# Side-chain replacements in a minibinder against a DUF2442 protein

A tyrosine on a β-strand marks the binding site of the DUF2442 domain-containing protein from Pseudomonas viridiflava. Around it lie a serine-bearing loop, a pair of strand aspartates and a helix rich in charged residues.

Target sequence: MDSITEQDIAKAEGRMNERLKTGPYAVEAHYDRRVSRIIIVLNSGVELAIPPGSVEGLSDVRPDQLDNIEVSPSGLGLHFPELDADLYVPALLEGVLGSHSWMARQLGTKGGA

Starting binder, a helical protein of 63 residues: MREKIMLLEALADVAVQKGVDFFAEARRRMRRLLEEVGASRSLEEMRADLRELAAEIVEEARQ

Predicted starting complex, target first:
């Protein structure tokens, strides 16, 4: 039974604190209906544009469910109160939009066409 | 509340470092716990609760 150690937590807190000093982290987020994309504005001014259908947990949602995106105090978390859904900005930057198996099924379905 | 949110994000990061492959789901579960009990818990108590939840999430990922 492997537990989470205090050293594990301290290392993670260190990584988060470094991100807060230099970024990237979100300063604003909203859903843009004109292009059907979640727009995330980073502290650098760079904008991410994510299609909701590409994200595990956000497919098959109505646009009004995406209107009230909450940015966490750290700028690393996003919360969609109408959907009980959360995103993590560093993962989005790496293109991680769901679990490995979910992501593989998306590519396999497309490749099977 | 700010400190508790930053703590949950740190613990979700720990879960990912230990093999959980979808940080957003780990974070969602931890946020729900914070919403359910966070008003009645000190930062130290939340740290213990979130540490235990992170361990559960890691164990589930290994199964």
């Amino acid at each position: 039974m492997d537990s989470i150690t205090e050293q594990d937590i301290a290392k993670a807190e260190g990584r988060m604190n470094e991100r807060l000093k230099t970024g990237p982290y979100a300063v604003e987020a909203h859903y843009d209906r004109r292009v059907s994309r979640i727009i995330i504005v980073l502290n650098s001014g760079v904008e991410l544009a994510i299609p909701p259908g590409s994200v595990e947990g956000l497919s098959d949602v109505r646009p009004d469910q995406l209107d009230n995106i909450e940015v966490s105090p750290s700028g690393l978390g996003l919360h969609f109160p109408e959907l009980d859904a959360d995103l993590y900005v560093p993962a989005l930057l790496e293109g991680v939009l769901g679990s490995h198996s979910w992501m593989a099924r998306q590519l396999g379905t497309k490749g099977g066409a | 509340m700010r400190e508790k949110i930053m703590l949950l994000e740190a613990l979700a990061d720990v879960a990912v470092q230990k093999g959980v492959d979808f940080f957003a789901e780990a974070r969602r579960r931890m946020r729900r716990l914070l919403e359910e009990v966070g008003a009645s818990r000190s930062l130290e108590e939340m740290r213990a609760d979130l540490r235990e939840l992170a361990a559960e999430i890691v164990e589930e990922a290994r199964q």

Every structure and binding effect described here comes from computation, not measurement. Each candidate is made from the running best, initially the starting binder, and compared with it. All replacements are in the binder.

## R31→K

Can lysine stand in for arginine on helix 2?

Prediction: The candidate ranks lower. R31 rests against target H79 and forms a salt bridge with target D86. Lysine keeps the bridge but loses H79, which suggests that charge alone is not enough. Binder R2 and R47 also lose contact with target P73 and I9, respectively.

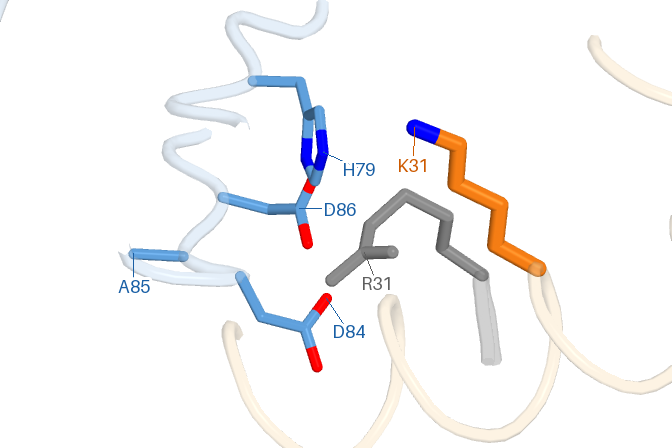
R31→K, with the old side chain in gray, the new one in orange, and target H79, D84, A85 and D86 in blue. Throughout, dashed lines are the polar contacts of just the one model drawn; the description keeps to bonds found in a majority of the models.

## D13→L

What happens when this aspartate on helix 1 becomes leucine?

Prediction: The calculation strongly disfavors it. D13 lies against target A12 and pairs with target R15. Leucine cannot form that salt bridge, a plausible reason why the candidate has no reliable placement on the target.

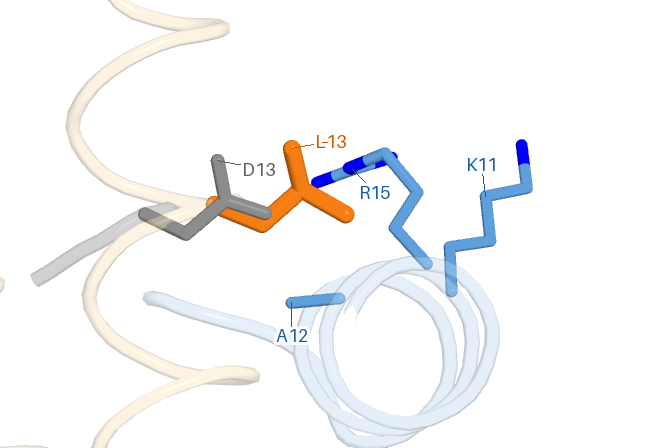
D13→L laid onto the earlier design's pose, beside target K11, A12 and R15.

## E9→Y and R31→M

How do tyrosine on helix 1 and methionine on helix 2 fare together?

Prediction: They make a far poorer predicted binder. E9 touches target M16 and L76 and hydrogen-bonds to target S72, S74 and the G77 backbone. Tyrosine lies against S72, L76 and G77 without those bonds. Binder M31 keeps no lasting contact, giving up target H79 and D86. This candidate alone cannot apportion the loss.

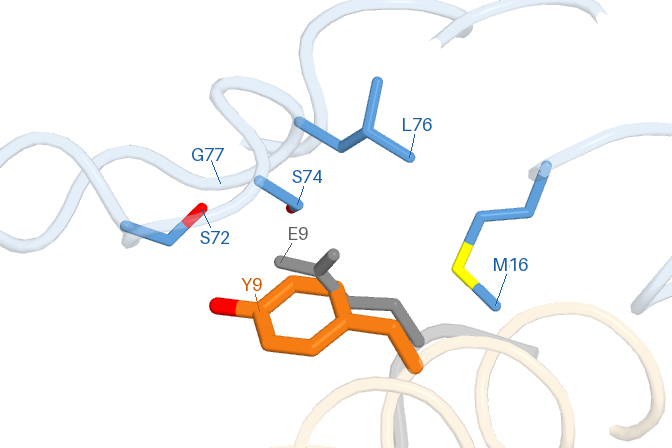
E9→Y among target M16, S72, S74, L76 and G77.

## R31→M

What does the methionine do by itself?

Prediction: The ranking is about the same, and R31 stays. Here M31 touches target H79 but loses the bridge to D86, while binder R28 gains contact with target D84 and A85. Set beside the lysine result, this suggests that reaching H79 matters more than charge. It also points to E9→Y as the main liability in the previous pair.

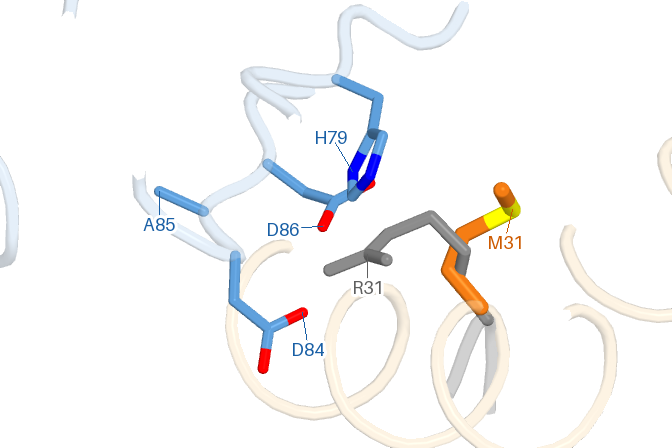
R31→M beside target H79, D84, A85 and D86.

## R2→Y and V58→K

What follows from tyrosine early in helix 1 and lysine late in helix 3?

Prediction: The pair ranks far lower. In the running best, R2 leans on target P73 and V58 only grazes target I4. The candidate's position on the target is too uncertain to show new contacts, and neither replacement can be singled out.

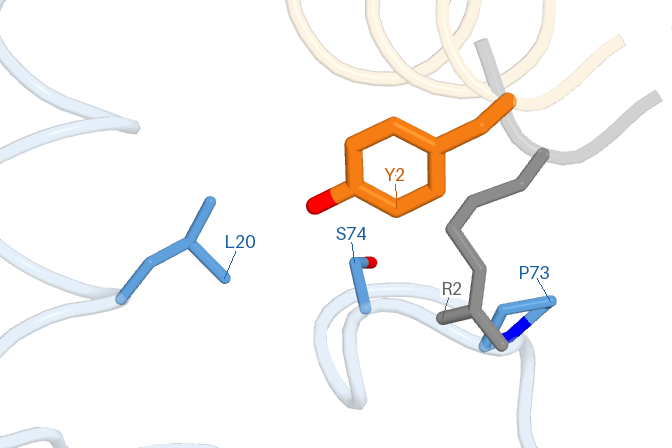
R2→Y near target L20, P73 and S74.

## R47→F

Does phenylalanine suit this position on helix 3?

Prediction: It is heavily disfavored. R47 forms salt bridges with target E6 and E13 and touches target I9. With phenylalanine, no dependable binding arrangement emerges. A ring might cover I9, but it offers the glutamates no countercharge, which probably accounts for the drop.

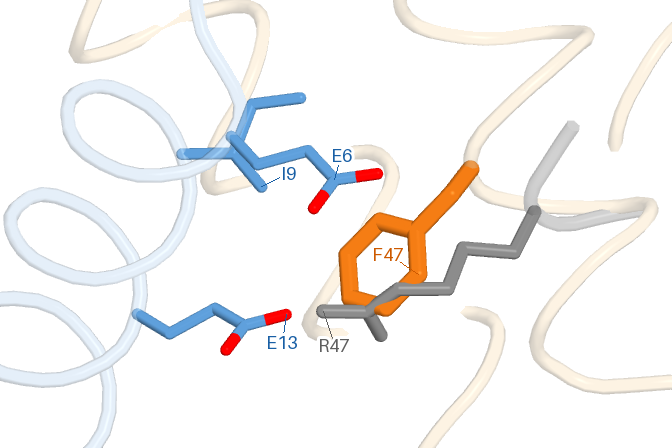
R47→F with target E6, I9 and E13.

## E9→W

How does tryptophan compare with glutamate on helix 1?

Prediction: The result is a poorer predicted binder. W9 spreads across target M16, G77, D86, L87 and Y88, but the hydrogen bonds to S72, S74 and G77 disappear. Broad contact apparently does not repay the loss of these polar interactions.

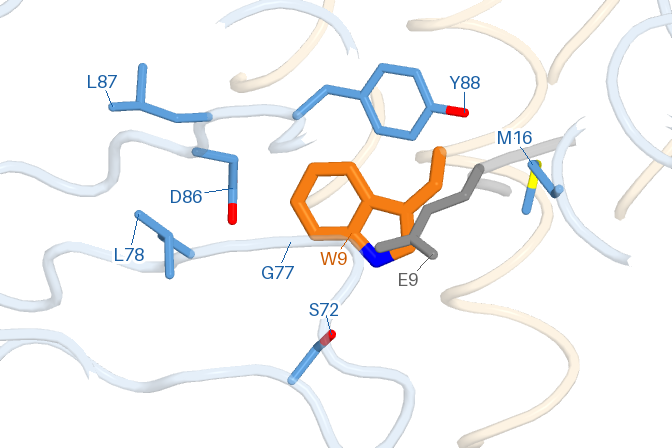
E9→W among target M16, S72, G77, D86, L87 and Y88.

## R27→H

What changes with histidine at this helix 2 position?

Prediction: The calculation has no clear preference, so R27 remains. In this model the arginine only brushes target D86 and L87, while histidine settles against D86. Little seems to be lost or gained.

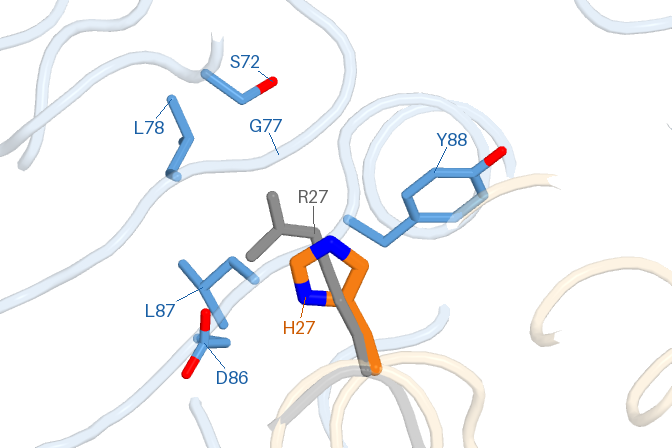
R27→H near target G77, D86, L87 and Y88.

## E9→D

What if the acid at position 9 is one carbon shorter?

Prediction: This candidate ranks higher and becomes the running best. Of the glutamate's contacts, D9 keeps only the hydrogen bond to target S74. Meanwhile binder M6 reaches target S74, and binder R28 reaches target D84. The shorter, less flexible acid may satisfy the serine loop while letting the helices seat more comfortably.

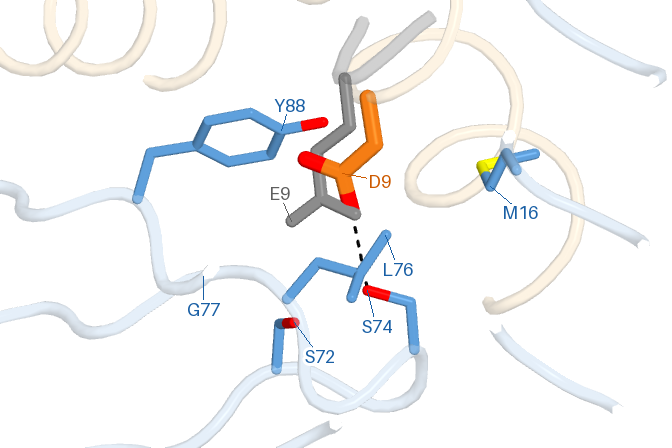
E9→D beside target M16, S72, S74, L76 and G77.

## F22→N

How does asparagine fare in the loop between helices 1 and 2?

Prediction: It is favored by the calculation and carried forward. F22 lies against target E56, L97, G98 and S99, whereas N22 only skims E56 and S99. The reduced contact does not explain the gain, though a small polar amide may suit this partly polar edge better than a hydrophobic ring.

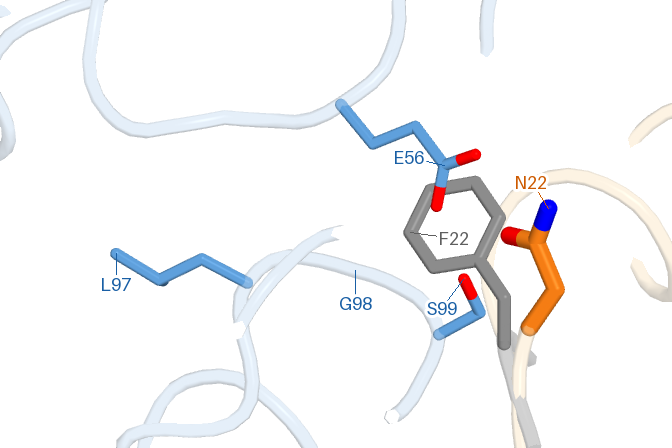
F22→N with target E56, L97, G98 and S99.

## M6→F

Does an aromatic ring at position 6 of helix 1 make a difference?

Prediction: The ranking hardly moves, and M6 is kept. Methionine touches target M16 and S74, while phenylalanine touches M16 and L20. Either hydrophobic side chain seems able to cover the target methionine.

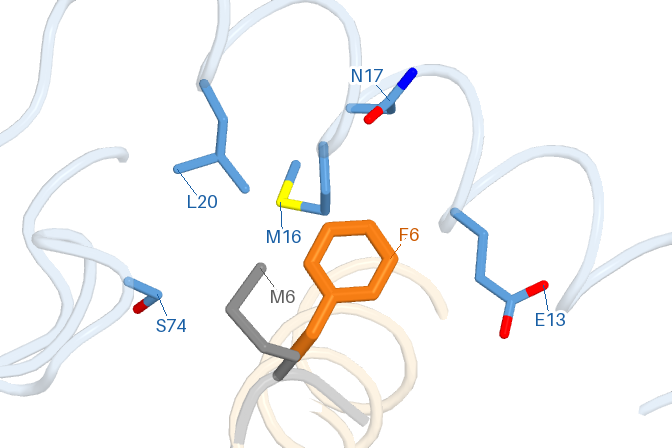
M6→F near target M16, L20 and S74.

## R27→K

Is lysine interchangeable with arginine at position 27?

Prediction: Lysine ranks far lower. In the current running best, R27 contacts target G77 and forms a salt bridge with target D86. K27 still touches D86, but loses both the bridge and G77. Nearby, binder F23 parts from target A91, binder A24 parts from target L87, and binder R28 loses its bridge to target D84.

Arginine's reach and broad charged tip may steady this stretch of helix 2. The neutral histidine result comes from an earlier background, where R27 has no salt bridge to lose.

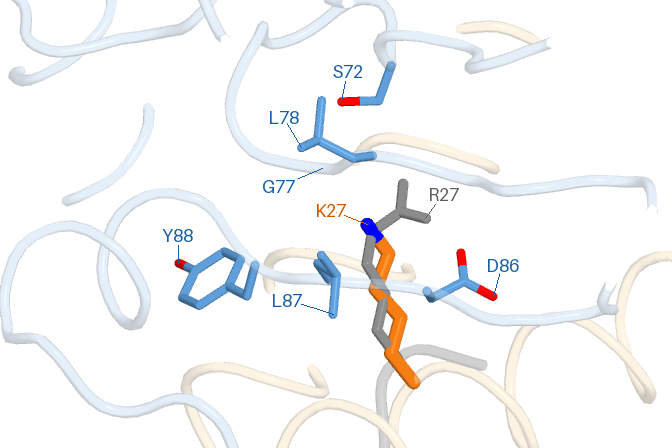
R27→K near target G77, D86, L87 and Y88.

## A12→V

What comes of enlarging this helix 1 alanine to valine?

Prediction: The candidate is a better predicted binder and takes over as the running best. Both side chains meet target Y88. With the partner unchanged, the likely benefit is that valine's branched hydrocarbon fits more snugly against the ring.

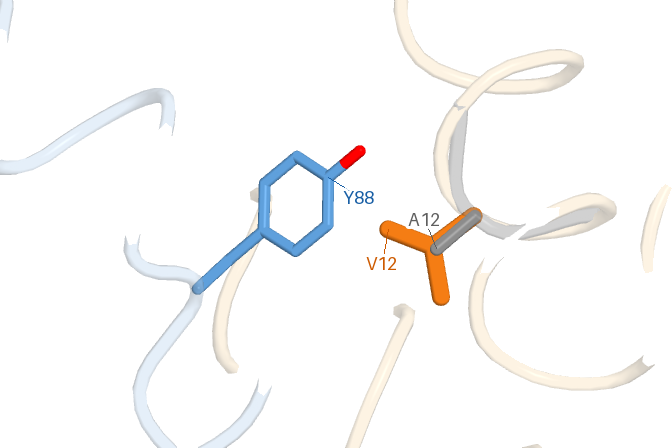
A12→V beside target Y88.

## L34→V

Does a smaller hydrophobic residue at position 34 of helix 2 matter?

Prediction: The two designs rank about level, and L34 stays. Neither side chain makes a persistent contact with the target, consistent with a position outside the interface.

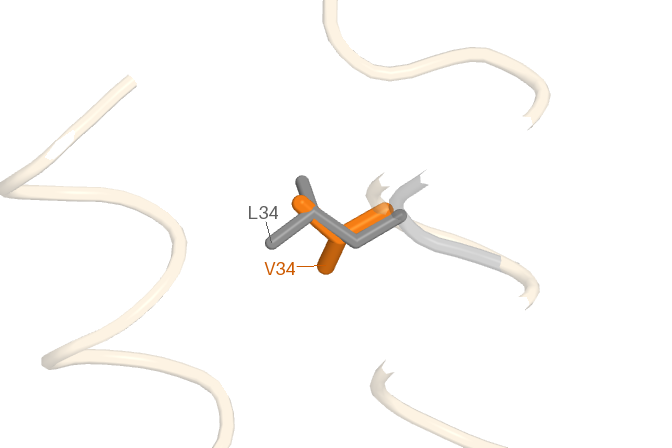
L34→V, with no target residue close enough to draw.

## D13→W

How does tryptophan fare at position 13 of helix 1?

Prediction: The calculation disfavors it. W13 lies against target A12 and R15, but the salt bridge to R15 is gone. Among other shifts, binder D9 gains contact with target Y88 and loses a hydrogen bond to target S72, while binder R51 loses its bridge to target E6. Together with the leucine result, this suggests that R15 needs an acidic partner.

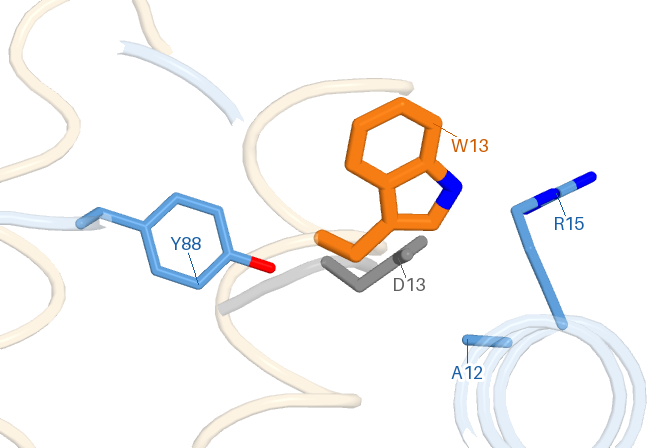
D13→W with target A12, R15 and Y88.

## I5→Y and F23→A

What happens when helix 1 gains a ring and helix 2 loses one?

Prediction: The pair ranks higher, and both replacements join the running best. Y5 rests on target P73, as isoleucine does. F23 contacts target Y88, A91 and V96, while A23 keeps only Y88. Binder N22 also settles against target S99. Aromatic rings often sit well on proline, and alanine may relieve crowding, but neither replacement is tested alone.

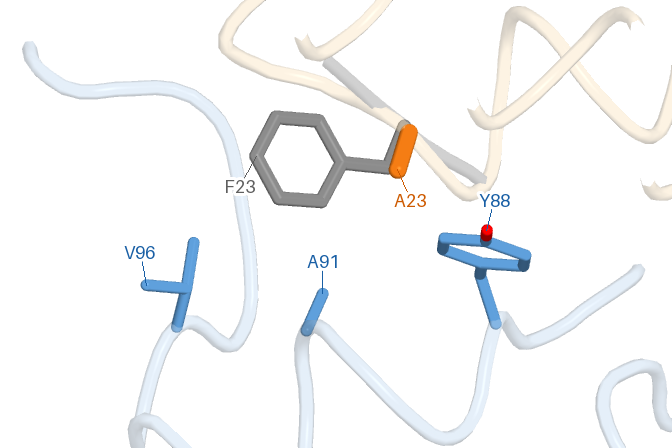
F23→A beside target Y88, A91 and V96.

## D9→F and A10→V

What is the effect of neighboring hydrophobic replacements on helix 1?

Prediction: This candidate ranks lower. In the running best, D9 hydrogen-bonds to target S72 and S74 and touches L76. F9 contacts target M16, L76 and Y88 but cannot make those bonds. V10 keeps alanine's contact with target E13 and adds M16, while binder L11, A24 and R27 each lose contact elsewhere. The missing hydrogen bonds fit the pattern of other aromatics at position 9, although valine may contribute.

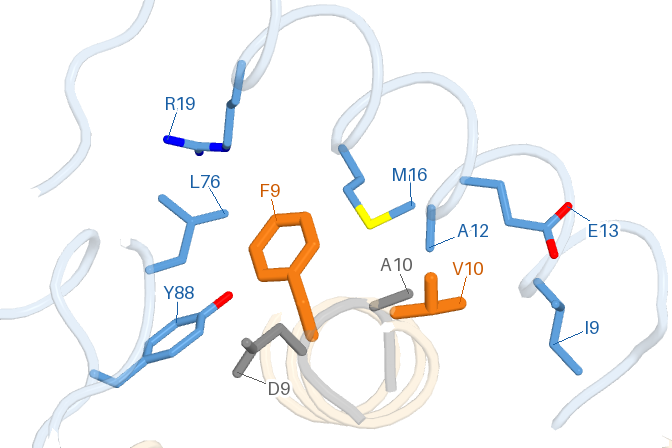
D9→F and A10→V among target E13, M16, L76 and Y88.

## The overall best design

The highest-ranked design carries I5→Y, E9→D, A12→V, F22→N and F23→A. It is a far better predicted binder than the start, and its interface is modelled with confidence.

Final sequence: MREKYMLLDALVDVAVQKGVDNAAEARRRMRRLLEEVGASRSLEEMRADLRELAAEIVEEARQ

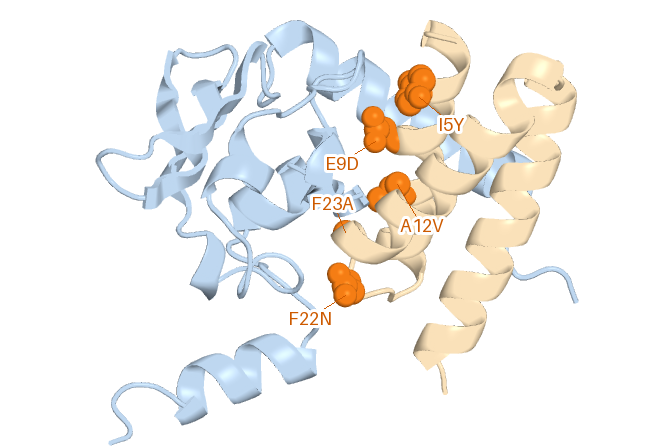
The whole final complex, with the target in pale blue, the binder in pale orange and side chains that differ from the start as orange spheres.

## What this target wants from a binder

On helix 1, the predictions favor short acids: D9 for hydrogen bonds to target S72 and S74, and D13 for a salt bridge with target R15. Nonpolar contacts surround them, with binder V12 on target Y88, binder M6 on target M16, and binder L11 and V14 on target I9. Position 6 also accepts phenylalanine.

In the loop, they favor a small polar residue, N22, which hydrogen-bonds to target E56 in the final model. Binder A23 beside target Y88 and binder Y5 on target P73 are favored as a pair.

Arginines meet the target's acidic patches. Binder R27, R28, R31 and R32 engage the patch formed by target D84 and D86, although methionine also serves at position 31, apparently by keeping contact with target H79. On helix 3, R47 pairs with target E6 and E13, and R51 with target D2.

The predictions argue against aromatics at position 9, hydrophobic residues at 13 or 47, lysine at 27 or 31, and the combination of R2→Y and V58→K. At these polar sites, matching charge, reach and hydrogen bonding appears to count for more than added bulk.